# Side-chain replacements in a nanobody against a polymer-forming cytoskeletal protein

The target is a polymer-forming cytoskeletal protein from Rhizobiaceae, possibly a single domain of it. Its binding site combines strand residues, including hydrophobic L41 and I59 and acidic D61, with neighbouring loops.

Target sequence: MDVLNGRIAGPFEVRNTVELGGQIESGATVRPGATFFIRGLVGGYLRVQKGARAVVRGIVDGDIEIEEGANVEIYGCVTGRIRDYSGCCRKSSDTA

Starting nanobody: EVQLVESGGGLVQAGGSLRLSCVASGITLGDSLNAWYRQPPGNERDWVATIRGSTTWYADSVKGRFTVSRDNAKNTLYLQMNSLEPEDTATYYCWDGEGYIWGQGTLVTVSS

Numbering is sequential along each chain and follows no antibody scheme. All structures and binding changes here are computational predictions, not experimental observations.

Initially, binder L33 in CDR1 and framework residues Y37 and W47 lie against target I59. In CDR2, T50 and W57 cover target C77, and R52 forms a salt bridge with target D61. In CDR3, W95 meets target L41, and Y100 rests on target R7 and Q23. Each variant is compared with the template, the best design so far.

## L33→V, A35→L, Y100→Q

With L33→V and A35→L in CDR1 and Y100→Q in CDR3, predicted binding is much weaker. In the template, L33 contacts target I59 and D61, A35 grazes I59, and Y100 covers target R7 and Q23. The variant cannot be placed reliably, so its contacts and the responsible replacement are unknown.

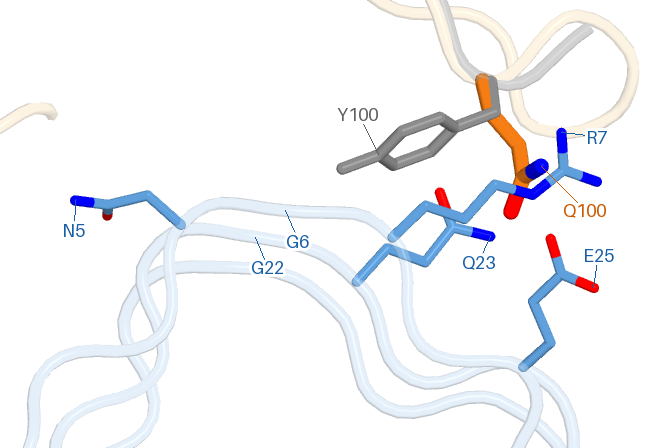
Y100→Q overlaid on the template pose near target R7 and Q23, with the old side chain gray, the new one orange and target residues blue. Throughout, dashed lines are the polar contacts of just the one model drawn; a bond that most other predictions lack is treated as absent in the text.

## T50→S, R52→P, Y100→H

Combining T50→S, R52→P and Y100→H is predicted to impair binding severely. No dependable pose emerges. Serine trims the side chain touching target C77, proline cannot keep the salt bridge to target D61, and histidine offers target R7 and Q23 a smaller ring. Any of these could contribute.

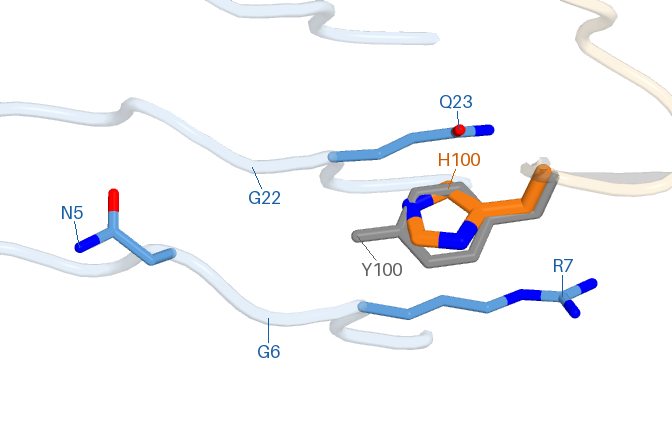
Y100→H overlaid on the template pose near target R7 and Q23.

## L33→H, T50→G, G99→P

The modelled interface deteriorates with L33→H, T50→G and G99→P. H33 keeps leucine's contact with target I59 but not D61, and G50 loses target C77. In CDR3, P99 only brushes target R7, as glycine did. Framework D60 also loses its hydrogen bond to the target S93 backbone. Reduced contact plausibly explains the decline.

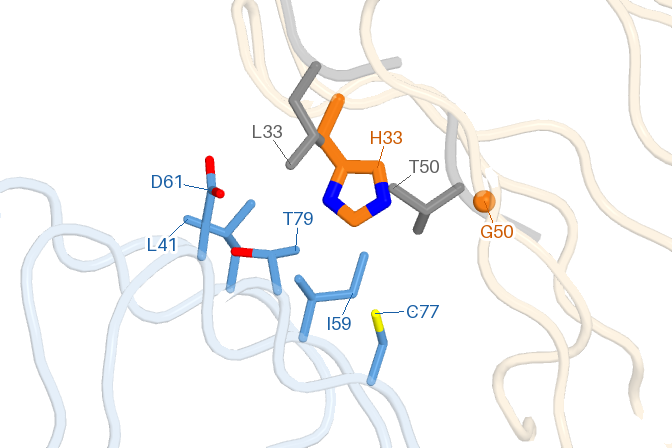
L33→H and T50→G beside target I59, D61 and C77.

## W57→S

W57→S alone is predicted to improve binding, and this variant becomes the template. Tryptophan covered target C77 and T79, whereas serine only skims C77. Binder L33 now reaches target T79, Y37 meets target G40, and W95 hydrogen-bonds to target Q23.

Binder R52 loses its salt bridge, D60 its hydrogen bond, and Y100 its contact with target R7. Removing the bulky ring may let the nanobody settle differently, although this mixed exchange does not clearly explain the gain.

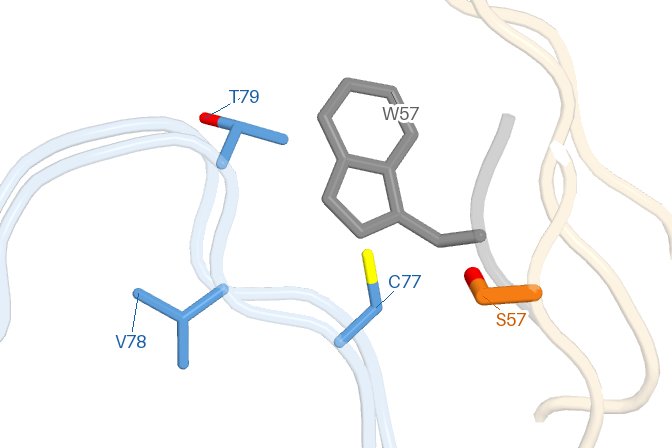
W57→S beside target C77, V78 and T79.

## S57→W, G97→R, E98→K

Predicted binding is stronger with S57→W, G97→R and E98→K, and all three are carried forward. The pose shifts, and W57 again covers target C77 and T79, adding a hydrogen bond to the target V78 backbone.

CDR3 positions 97 and 98 previously made no persistent contact. R97 now forms salt bridges with target E25 and D61, lies against L41, and hydrogen-bonds to the E25 backbone. The backbones of R97 and K98 bond to target Q23 and R7, respectively.

Elsewhere, binder R52 regains target D61, K63 pairs with target D94, and Y100 bonds to the target G6 backbone, while contacts with target G40 and G58 lapse. Closer engagement of CDR3 probably helps, but no replacement is isolated.

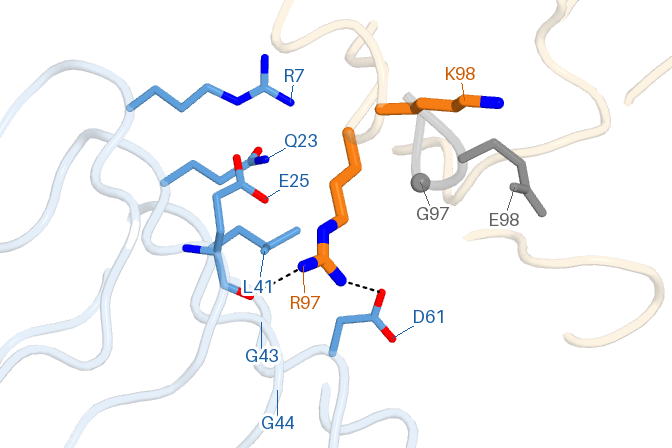
G97→R and E98→K near target R7, Q23, E25, L41 and D61.

## L33→H, R97→L, K98→W

L33→H, R97→L and K98→W together make predicted binding far weaker. Leucine cannot form arginine's salt bridges to target E25 and D61. The other replacements put a polar ring where L33 met target I59 and add bulk where the K98 backbone met target R7. Without a trustworthy pose, their effects remain uncertain.

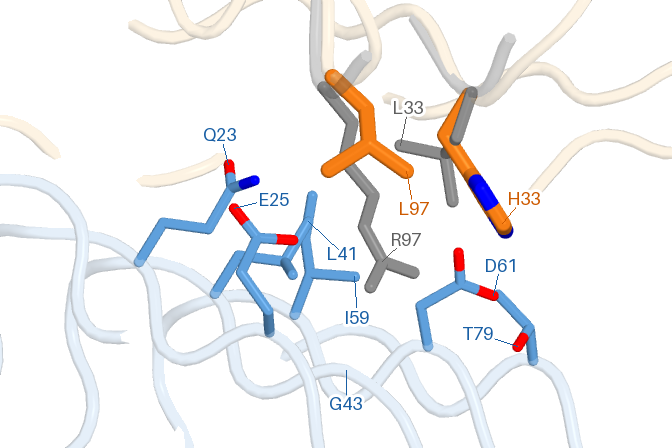
R97→L and L33→H overlaid on the template pose near target E25, L41, I59 and D61.

## L33→N, W57→V, Y100→Q

Under L33→N, W57→V and Y100→Q, the modelled interface deteriorates sharply. The variant has no well-defined placement. It reduces the hydrophobic surface facing target I59, C77 and the R7–Q23 patch simultaneously, which may leave too little to anchor it.

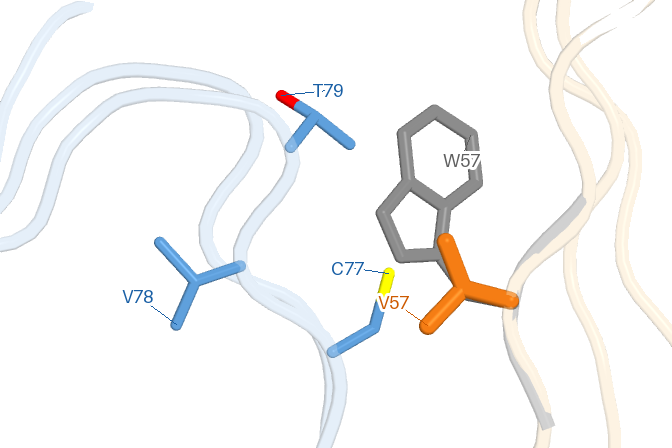
W57→V overlaid on the template pose near target C77, V78 and T79.

## W57→S, Y100→Q

Pairing W57→S with Y100→Q is predicted to impair binding greatly. Both rings were engaged, at target C77 and T79 and at G6, R7 and Q23, but neither new residue holds a contact. Binder R97 loses its hydrogen bonds to target Q23 and E25, and K63 its salt bridge, although W95 gains target L41. Because S57 was favorable earlier, suspicion falls on Q100 or on the changed context.

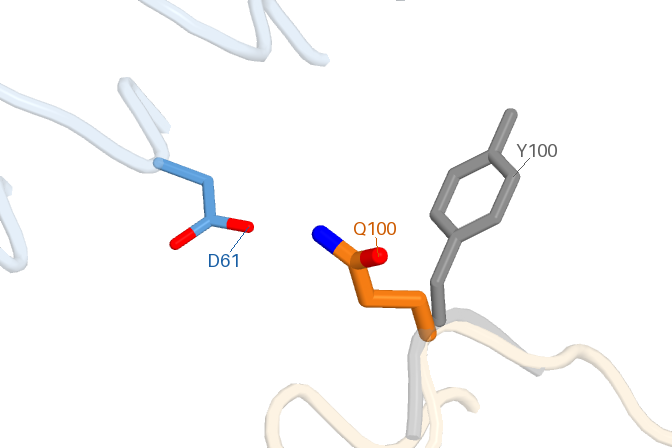
Y100→Q near target D61, with the template overlaid on the variant's pose.

## R52→Q, W57→R, Y100→K

For R52→Q, W57→R and Y100→K, predicted binding is much weaker. The pose is unresolved. Glutamine removes the charge paired with target D61, while flexible cations replace the rings at target C77 and R7. Repulsion between binder K100 and target R7 is one possible factor.

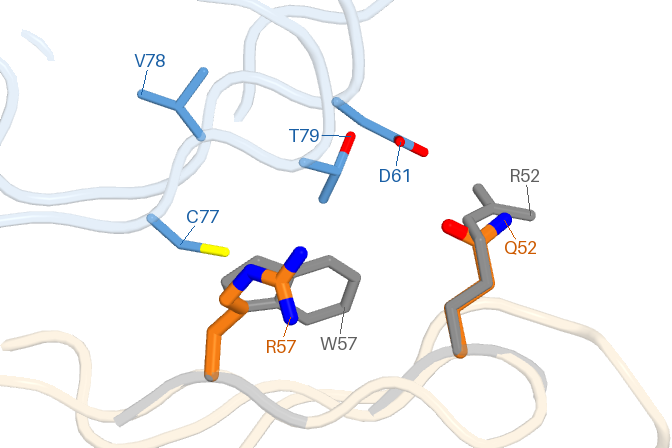
W57→R and R52→Q overlaid on the template pose near target D61, C77 and T79.

## L33→F, R97→H, Y100→E

L33→F, R97→H and Y100→E cause a large deterioration in the modelled interface. F33 adds target T79 to leucine's contacts, but H97 retains only target L41, losing arginine's salt bridges and hydrogen bonds. E100 trades ring contacts for a salt bridge with target R7 and a hydrogen bond to Q23. Binder K98 loses its backbone bond, and K63 its salt bridge. The new charge pair apparently cannot offset these losses.

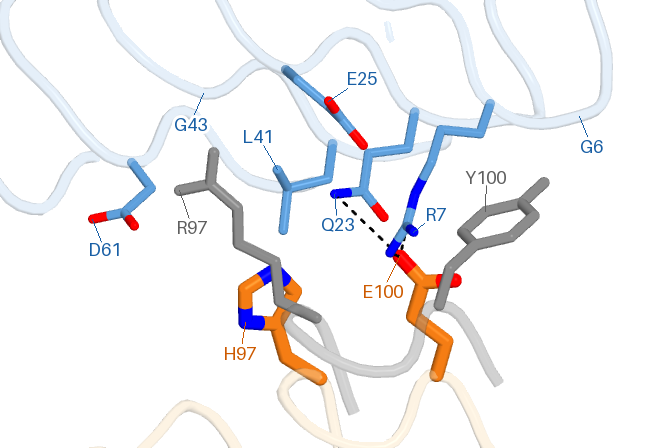
R97→H and Y100→E near target R7, Q23, E25, L41 and D61.

## L33→V, G99→D, Y100→R

The combination L33→V, G99→D and Y100→R is predicted to impair binding heavily. It shortens the side chain on target I59 and D61 and puts charges at both positions beside target R7. No credible pose is available to separate these effects.

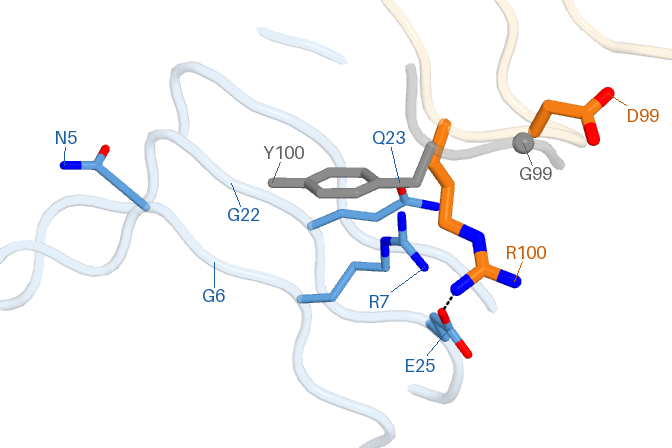
Y100→R and G99→D near target G6, R7 and Q23.

## Y100→R

With Y100→R alone, predicted binding is weaker. Arginine still contacts target R7 and Q23 and gains a salt bridge to E25, but it loses G6 and brings a positive charge close to R7. Binder R97 loses its own E25 bridge, and the backbone bonds from R97 and K98 disappear. This patch appears to suit a neutral ring better than a cation.

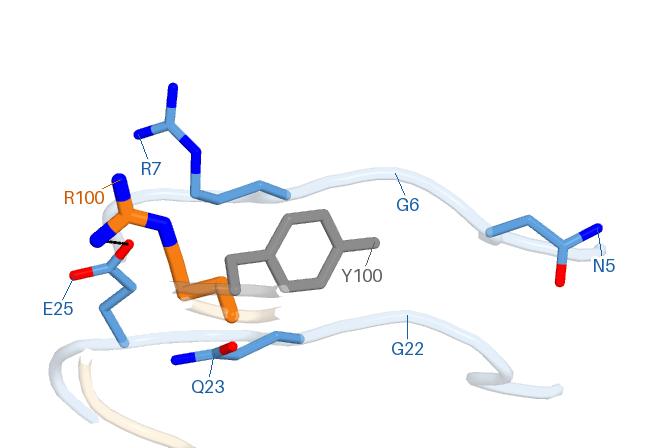
Y100→R near target G6, R7, Q23 and E25.

## N34→L, S54→G, T55→S

N34→L in CDR1, with S54→G and T55→S in CDR2, leaves predicted binding essentially unchanged, and the template is retained. None of these positions engages the target consistently, before or after. The salt bridge from binder K63 to target D94 disappears, suggesting that it contributes little.

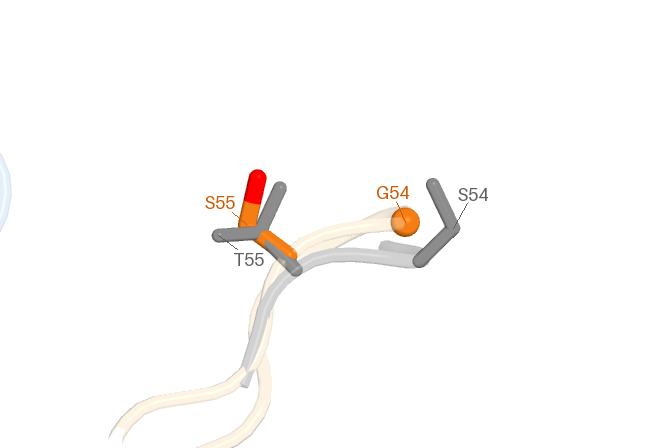
S54→G and T55→S, with no target residue close enough to be drawn.

## L33→F

The modelled interface deteriorates when L33→F is made alone. Phenylalanine keeps target I59 and D61 and adds T79, while binder W95 gains target L41. However, binder R97 loses its hydrogen bond to the target E25 backbone, and K63 its salt bridge. The larger ring may disturb the fit, though the contacts do not settle this.

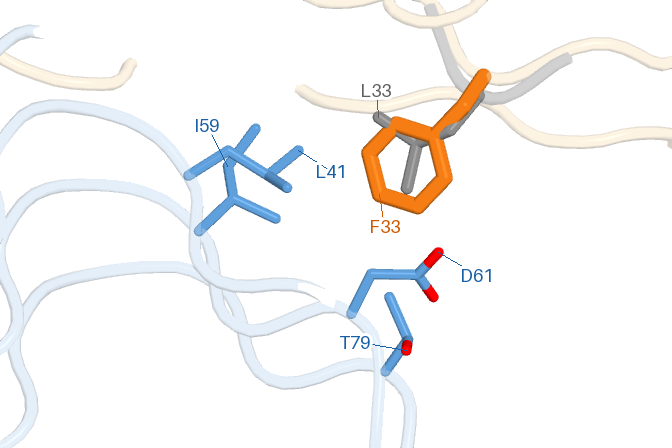
L33→F beside target L41, I59, D61 and T79.

## R97→F, G99→H, Y100→F

R97→F, G99→H and Y100→F are predicted to improve binding, and all enter the template. F97 gives up arginine's salt bridges, keeps the backbone bond to target Q23, and lies against Q23, L41 and I59. H99, like glycine, scarcely reaches target R7. F100 loses tyrosine's hydrogen bond but covers target G6, R7, G22 and Q23. Binder Y37 gains a hydrogen bond to the target R39 backbone.

Nonpolar contact may compensate for the lost charge pairs, although the gain belongs to the combination.

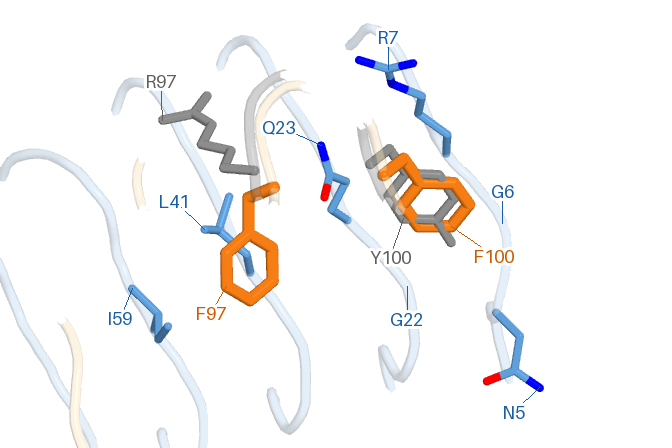
R97→F and Y100→F near target R7, G22, Q23, L41 and I59.

## F100→S

Predicted binding is weaker after F100→S. Serine touches target R7 and hydrogen-bonds to Q23, but no longer covers G6, G22 or Q23. This isolated replacement suggests that a broad ring is worth more here than a small polar group's hydrogen bond.

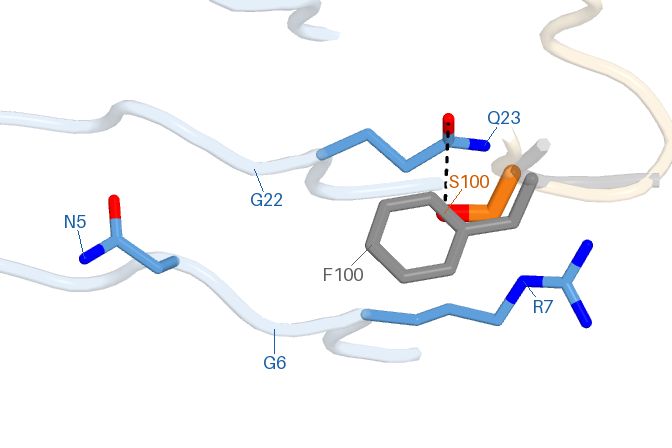
F100→S near target G6, R7, G22 and Q23.

## T56→D, F97→L, F100→Y

With T56→D, F97→L and F100→Y, the modelled interface deteriorates markedly. CDR2 position 56 stays out of contact. L97 keeps target Q23 and L41 but loses I59, while Y100 preserves the ring contacts and adds a hydrogen bond to the target N5 backbone. These modest differences do not explain so large a decline.

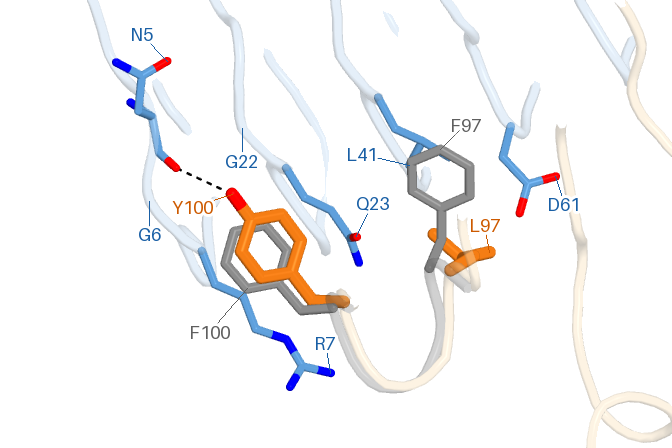
F100→Y and F97→L near target N5, R7, Q23 and L41.

## W57→S, F97→T

Together, W57→S and F97→T are predicted to improve binding, and both are kept. S57 retains target C77 but releases T79. T97 preserves the backbone bond to target Q23 and the contact with L41, giving up the ring's contacts with Q23 and I59. Binder L33 gains target I59, W95 gains target Q23, and Y37 moves from target I59 to R39. Smaller side chains may let their neighbours settle closer, but neither replacement is tested alone on this template.

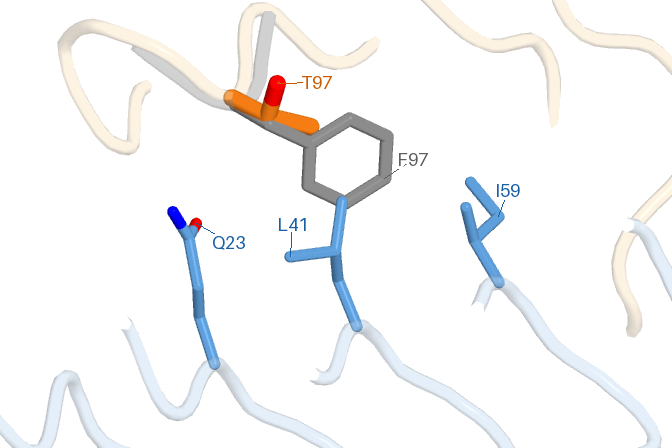
F97→T beside target Q23, L41 and I59.

## The resulting design

This last variant is the best overall. It differs from the start by W57→S, G97→T, E98→K, G99→H and Y100→F. Its predicted binding is much stronger, and its interface is modelled with confidence.

Final nanobody: EVQLVESGGGLVQAGGSLRLSCVASGITLGDSLNAWYRQPPGNERDWVATIRGSTTSYADSVKGRFTVSRDNAKNTLYLQMNSLEPEDTATYYCWDTKHFIWGQGTLVTVSS

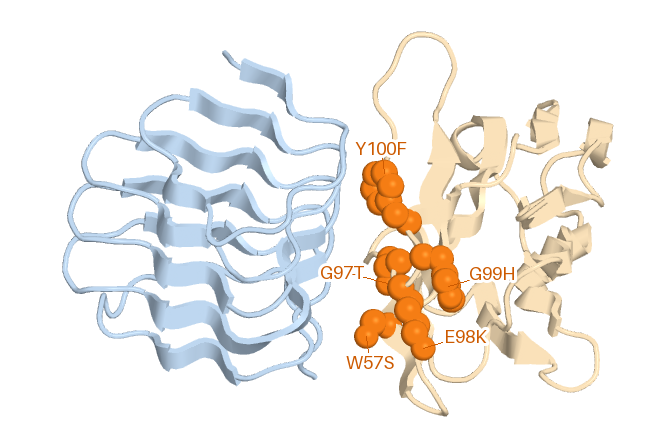
The whole final complex, with the target pale blue, the binder pale orange and side chains that differ from the start as orange spheres.

## What the predictions favor at this site

The predictions favor an aromatic ring at binder position 100, with phenylalanine spanning target G6, R7, G22 and Q23 in the best design. Beside it, the backbones of binder residues 97 and 98 hydrogen-bond to target Q23 and R7. Position 97 contacts target L41 and need not be charged: arginine, phenylalanine and threonine each appear in improved combinations, although leucine and histidine appear only in poorer ones.

Binder L33 and W47 supply hydrophobic contact with target I59, and W95 does so with target L41. Binder R52 provides a positive partner for target D61, framework E44 pairs with target R39, and Y37 bonds to the backbone of target R39 and G40. Serine suffices at binder position 57, beside target C77, though its benefit may depend on context.

The replacements to avoid most clearly are arginine or serine at binder position 100 and phenylalanine at 33, each predicted to impair binding on its own. Every variant with a non-aromatic residue at 100 fares worse in the predictions, even when that residue adds a salt bridge or hydrogen bond.